# A minibinder against the copper chaperone PCu(A)C

Let us begin with a methionine. It sat on a strand of our target, the copper chaperone PCu(A)C from Shewanellaceae, and the starting design met it in two ways, by packing against it and by hydrogen bonding to its backbone. The structures and outcomes you will meet here all came from computation, and none was measured in an experiment.

This was the target: MRMISTIFVALVSVFSSSTFATDVKIDDAWIRAMPPTSRVVPIYLTMENTGSKTVSLTAISSPRGYVEIHQTLMKDGMMRMQQVDKVDISAGGKSKLEPAGFHGMLMNFTDGVPAKGESVPLTLTLSNGDKVSITATVKMSADTEDHSHHH

And this was the starting minibinder, 83 residues long: SVKEKVRKAYEALKEALKKIKGPAGEDALKLVESSGMEPSNLEGLSPKKMKLSFQKRLAVLFAGAEGDPEVQKAVQIAMKALQ

This is the structural model for those sequences.
């Protein structure tokens, strides 16, 4: 048993995924502030895959309600939405949940409509099994994408 | 001109939302007025960027109106006027 251990340690080191901790970074996560009578609120964010393999966002979850992933499409001058099972993030690339594109839809609120200025916990599930915990800020406008220094 | 189309689409949106009775119409009008969709807020942009910015704001309203078909219809009226 001990004579094989050195070879197996070397093989385990080759397959070690410690250098491949989650390679997906999330930026600019926000929820559009909506009136208290709203049934849904949209979720927007940017995903960057710094890894060598394509992964997909397959689910978003929150203690604040149920989340579906949707895509807004433009067809014949009209807007349409459809639920999608995943959003692909190419190796070395970025994918966005953004107005007029893919977005999360938070619904069935457990504590009413999220209010402007709240931080809402989100858990993103990736196709490789990784989960990414983030917060989204509830705000009115995407022009809050301006850089600001908080130091 | 693109500026005139955006202005007409904005007014069409507001007119359609005003016809919706109750809180859904009133709340959607407040969102429109606070969203920066007014043509005066977009005047510094190129025509292409003005149209794109207006459409993105319509898309946010549309997504937030899931389950509110009258509000979604108002967005479609604005989209048609934008053509």
């Amino acid at each position: 048993m001990r004579m094989i251990s050195t070879i197996f340690v070397a093989l385990v080191s080759v397959f070690s995924s410690s250098t491949f901790a989650t390679d997906v970074k999330i930026d600019d996560a926000w929820i559009r502030a909506m009136p208290p009578t709203s049934r849904v609120v949209p979720i927007y964010l940017t995903m960057e895959n710094t890894g060598s393999k394509t992964v997909s966002l397959t689910a978003i979850s929150s203690p604040r309600g149920y989340v579906e992933i949707h895509q807004t499409l433009m067809k014949d001058g009209m807007m349409r939405m459809q639920q999608v099972d995943k959003v692909d993030i190419s190796a070395g690339g970025k994918s966005k949940l953004e107005p007029a594109g893919f977005h999360g839809m938070l619904m069935n609120f457990t504590d009413g409509v999220p209010a402007k200025g709240e931080s809402v916990p989100l858990t993103l599930t990736l196709s490789n099994g990784d989960k990414v915990s983030i917060t989204a800020t509830v705000k009115m406008s995407a022009d809050t994408e301006d850089h600001s220094h908080h130091h | 001109s693109v500026k005139e189309k955006v202005r007409k689409a904005y007014e069409a949106l507001k007119e359609a939302l005003k016809k919706i009775k109750g809180p859904a119409g009133e709340d959607a009008l407040k969102l429109v007025e606070s969203s920066g969709m007014e043509p005066s807020n977009l005047e510094g942009l190129s025509p292409k960027k003005m149209k794109l910015s207006f459409q993105k704001r319509l898309a946010v309203l549309f997504a937030g109106a899931e389950g509110d078909p009258e509000v979604q219809k108002a967005v479609q009226i604005a989209m048609k006027a934008l053509q």

That methionine was the target's M79, and take care, because the binder had an M79 of its own. The binder's helix 5 lay against the target's M74, M78 and M79. Helix 4 ran across the middle of the site, over the target's P42, Y44, P99 and H103, while helix 2 met the target loop carrying M34, P35 and T37. Each trial was built on, and compared with, the best design so far, which I will call the parent sequence.

## The methionine strand and the proline loop

The first trial was Q76→Y, in helix 5, and the modelled interface deteriorated sharply. The glutamine had rested against the target's M78 and supplied that hydrogen bond to the backbone of M79. With tyrosine, the binder could not be placed reliably, so we have no new contacts to read. Trading a slim amide for a rigid ring plausibly cost the bond.

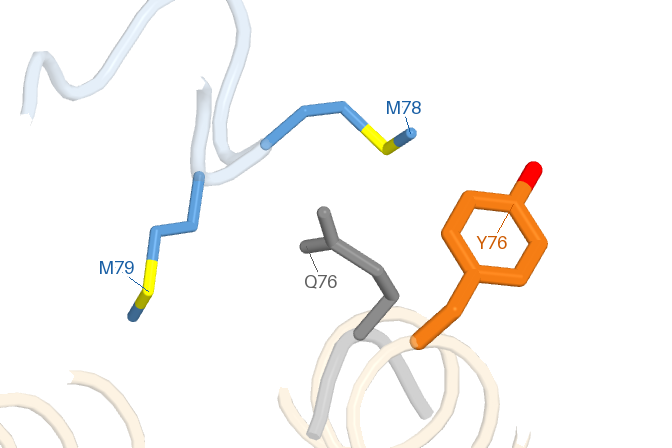
Q76→Y beside the target's M78 and M79, with the old side chain in gray, the new one in orange and target residues in blue. In every panel, a dashed line is a polar contact in that particular model; the text follows the consensus of the predictions, so the two can differ.

Over in helix 2, P23→S left the prediction essentially unchanged. The proline had only grazed the target's T37, and the serine made no lasting contact, so there seemed to be little at stake. The parent sequence kept its proline.

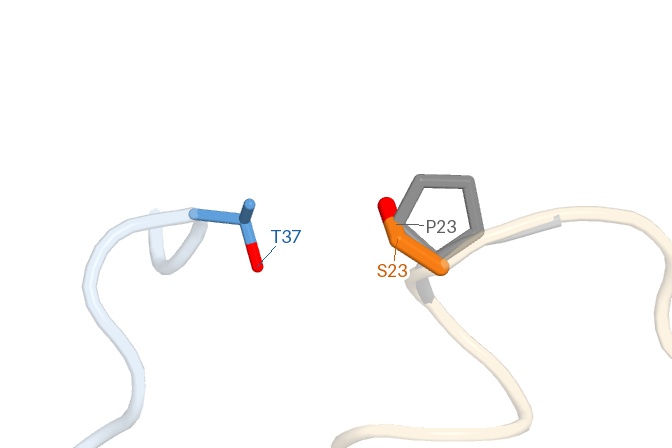
P23→S, shown with the target's T37.

Further along that helix, A28→F came out ahead in the prediction. Alanine had made no stable contact with the target, whereas phenylalanine lay against its M34 and P35. Methionine and proline both offer good nonpolar surfaces to an aromatic ring, which probably accounted for the gain. F28 entered the parent sequence.

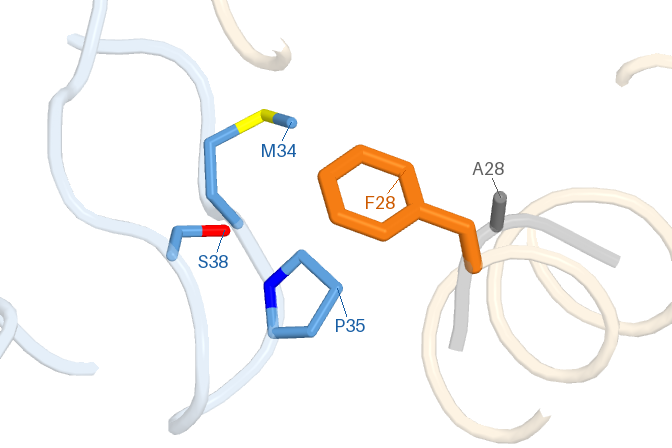
A28→F, with the target's M34, P35 and S38.

## Helix 4 and the binder's loops

The swap K56→V, in helix 4, was predicted to weaken binding greatly. Lysine and valine both leaned on the target's P99, but a turn away, the binder's V60 lost its contact with the target's Y44. Valine is short and branches close to the backbone, so it may have changed how this stretch of helix was seated.

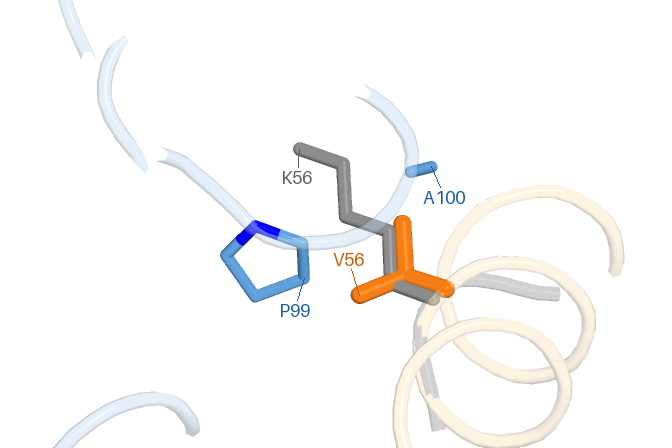
K56→V, next to the target's P99 and A100.

With L58→F, in the same helix, the modelled interface deteriorated. The ring only skimmed the target's M79, just as leucine had, and the neighbouring binder residue A59 stopped packing against that methionine. The added bulk apparently disturbed a neighbour while gaining nothing itself.

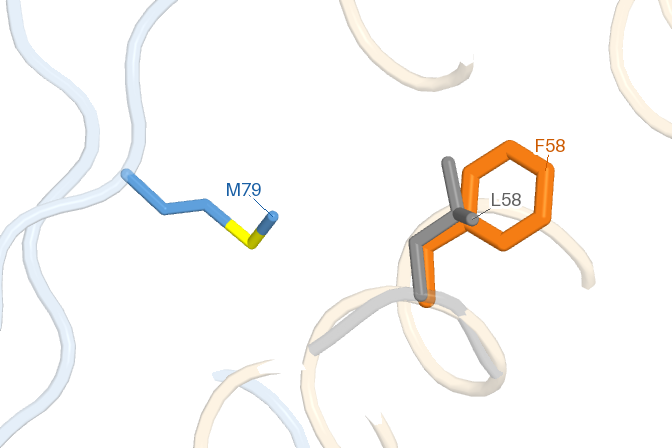
L58→F, shown with the target's M79.

In the loop after helix 4, G67→D came out far behind in the prediction. Glycine had lightly touched the target's R39, so you might have imagined a salt bridge from the aspartate, but no dependable arrangement of the complex emerged. Perhaps the loop needed a backbone shape that glycine adopts easily, or had no room for a side chain.

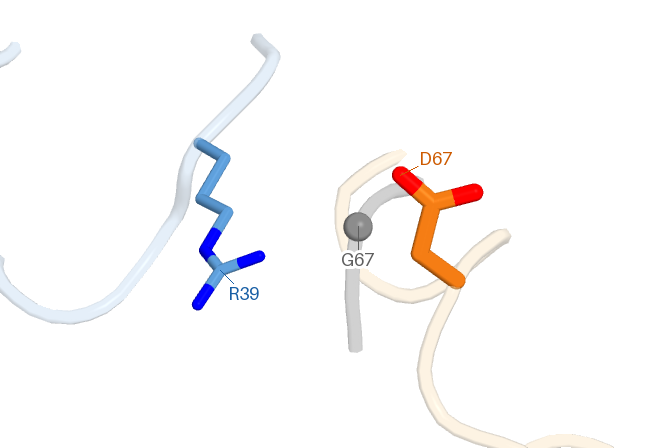
G67→D, near the target's R39.

Another loop swap, L45→S, was predicted to weaken binding. Leucine had brushed the target's D146, and serine held no regular contact. Meanwhile the binder's L31 gained packing against the target's M140. These small changes did not really explain the result.

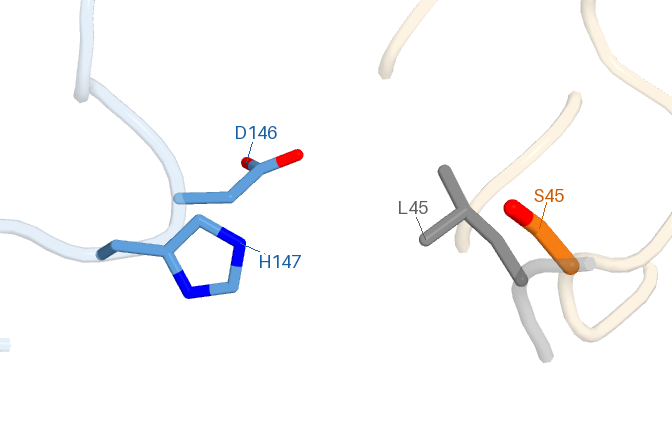
L45→S, with the target's D146 and H147.

## The flanks of the site and the patch around the target's Y44

Back in helix 2, F28→W made the modelled interface deteriorate severely. Tryptophan still lay against the target's M34 and P35, as phenylalanine had, and the binder's L31 picked up the target's M140. Nothing in those contacts accounted for the drop, though the larger ring may have fitted the loop less comfortably.

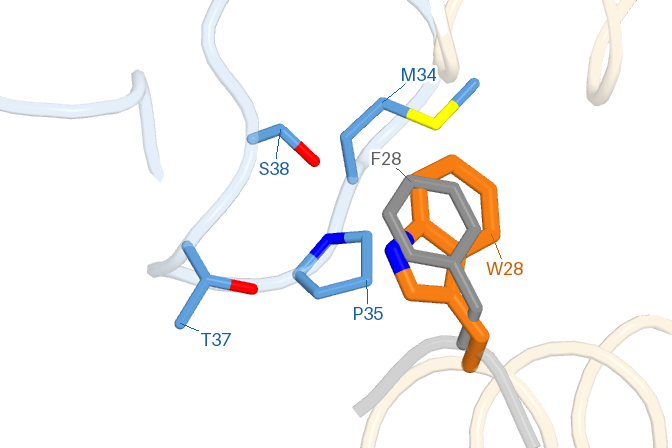
F28→W, beside the target's M34, P35, T37 and S38.

On the other flank, Q76→E came out behind in the prediction. Glutamate stayed against the target's M78 and formed a salt bridge with its R80, but gave up both the packing and the backbone hydrogen bond with the target's M79. Glutamine's amide can donate a hydrogen bond and a charged carboxylate cannot. The new ion pair seemed too little compensation.

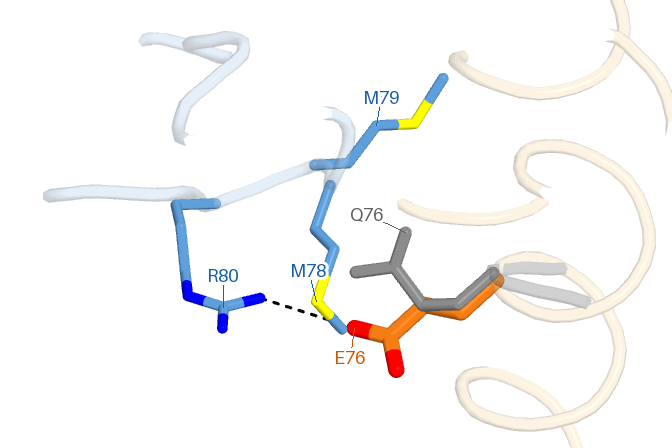
Q76→E, with the target's M78, M79 and R80.

Then came V60→A, in the middle of helix 4, and the modelled interface improved. Alanine kept all of valine's partners on the target: R32, Y44 and P99. Around it, the binder's K56 gained a salt bridge to the target's E98 and the binder's L31 reached the target's M140, although the binder's A59 let go of the target's M79. My reading is that a smaller side chain, well suited to a helix, let the binder settle more favorably. A60 joined F28 in the parent sequence.

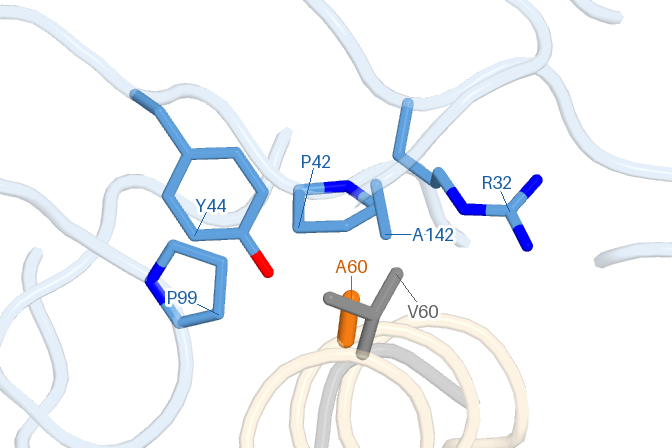
V60→A, among the target's R32, P42, Y44 and P99.

In helix 5, V75→L was predicted to weaken binding. Neither side chain did more than graze the target's M79. The binder's L61 gained a contact with the target's M34, so the contacts left the reason for the decline unclear.

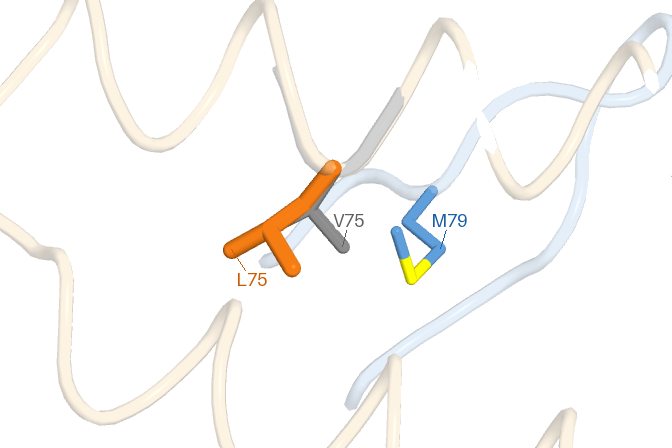
V75→L, shown with the target's M79.

The trial F28→Y came out far behind in the prediction. Tyrosine preserved the packing against the target's M34 and P35 and even added a hydrogen bond to its S38. A hydroxyl must shed water to enter an interface, and that cost may have exceeded the return. Taken with tryptophan, this suggested a spot suited to a plain ring, with little tolerance for extra size or polarity.

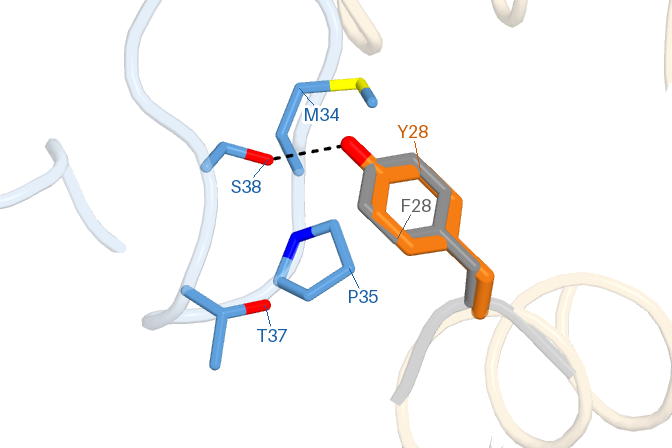
F28→Y, beside the target's M34, P35, T37 and S38.

## The central strands and their borders

With G64→L, near the end of helix 4, the modelled interface deteriorated badly. Glycine had sat just within reach of the target's M34, S38, V40 and P42. Leucine pressed against M34 and P42, and the whole binder shifted. Its E66 found a hydrogen bond to the target's H70, and its V75 met the target's M79. But the binder's F28 came off the target's P35, its L31 came off M140, and its K56 lost the salt bridge to E98. The leucine appeared to act as a wedge where glycine had allowed a close approach.

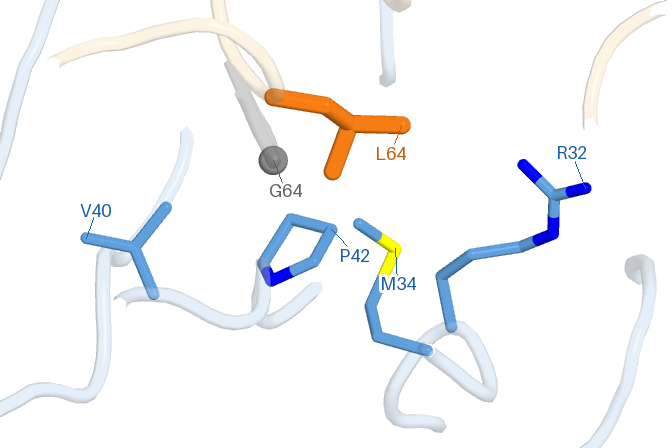
G64→L, among the target's R32, M34, V40 and P42.

Returning to helix 5, Q76→W was predicted to weaken binding. Tryptophan spread over the target's M74, G77, M78 and M79, a wider patch than glutamine had covered. Yet the backbone hydrogen bond was gone, and the binder's E66 parted from the target's V40. None of the replacements at position 76 showed that bond and all fell behind, which pointed to the amide as the valuable feature.

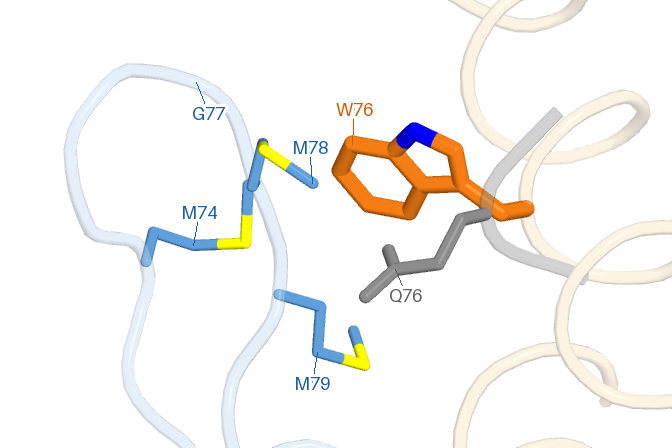
Q76→W, with the target's M74, G77, M78 and M79.

In helix 4, A63→Y came out a long way behind in the prediction. The alanine's methyl group had nestled against the target's P42 and H103, and with tyrosine the binder's position became uncertain. Most likely the ring was too large for a place where the helix ran so close to the target's strands.

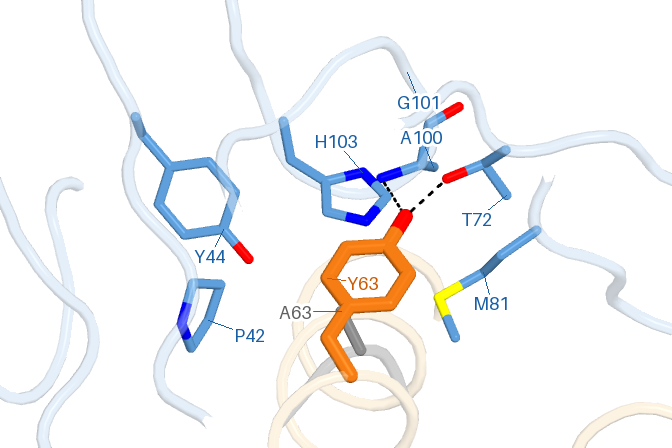
A63→Y, among target residues including P42, Y44, M81 and H103.

At the same position, A63→Q made the modelled interface deteriorate, though less than tyrosine had. Glutamine retained the target's P42 and H103, reached its M81, and hydrogen bonded to its Y44, T72 and H103. Notice that a richer set of contacts still lost to a methyl group. Crowding could explain both swaps here, perhaps together with the cost of burying a polar group.

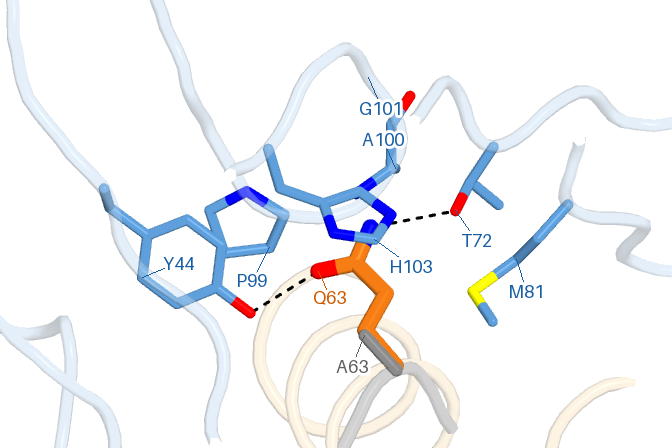
A63→Q, among target residues including Y44, T72, M81 and H103.

The combined swap R57→K/D68→L/Q83→I was predicted to strengthen binding. In helix 4, K57 brushed the target's S141 and E145, where arginine had made no consistent contact. In the following loop, L68 lightly touched the target's T37 and S38, as aspartate had, and now R39 as well. At the binder's C terminus, I83 lost glutamine's faint contact with the target's G77. Elsewhere, the binder's P23 settled against the target's T37, while its L31 left the target's P35. The swapped residues made only marginal contacts, and none was tried alone, so we cannot assign the credit. All three were carried forward.

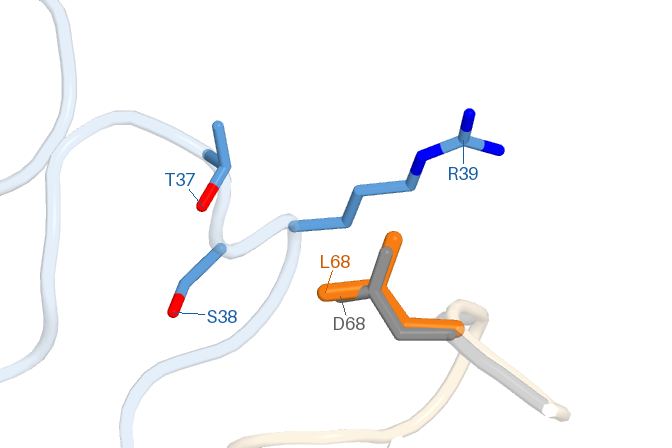
D68→L, beside the target's T37, S38 and R39.

## The interface as a whole

That trial gave the best design of the run, A28→F/R57→K/V60→A/D68→L/Q83→I relative to the start. It came out far ahead of the starting design in the prediction, and its interface was modelled with confidence.

This was its sequence: SVKEKVRKAYEALKEALKKIKGPAGEDFLKLVESSGMEPSNLEGLSPKKMKLSFQKKLAALFAGAEGLPEVQKAVQIAMKALI

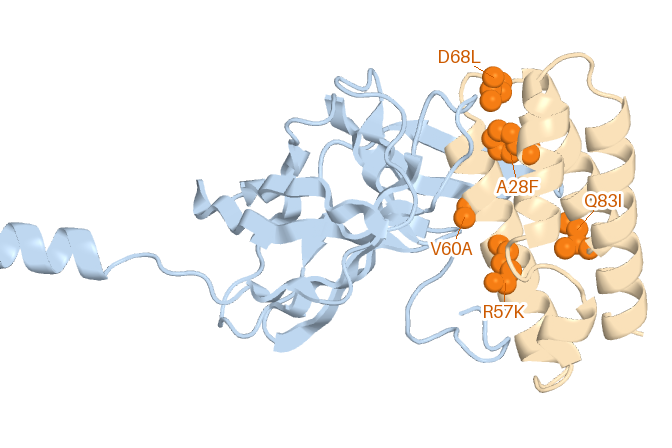
The whole final complex, with the target in pale blue, the binder in pale orange and the side chains that differ from the start as orange spheres.

So what did this target want from a binder? In the centre, the predictions favored a helix with a face of small residues: alanine at 60 against the target's R32, Y44 and P99, alanine at 63 against its P42 and H103, and glycine at 64. Longer side chains framed that face. The binder's K56 lay along the target's P99 and paired with its E98. The binder's F62, E66 and M79 covered much of the methionine-rich surface, though those three were never varied.

On the flanks, the predictions favored phenylalanine at 28, which still rested on the target's P35 in the final model, and glutamine at 76, hydrogen bonded to the backbone of the methionine we began with. They also favored keeping the binder's G67 and L45 in the loops.

They disfavored added bulk at 58, 63, 64 and 75, valine at 56, and a larger or more polar ring at 28. Above all, they argued against judging a swap by its new contacts alone, because on this surface an extra hydrogen bond or salt bridge repeatedly lost to a side chain that already seemed to fit.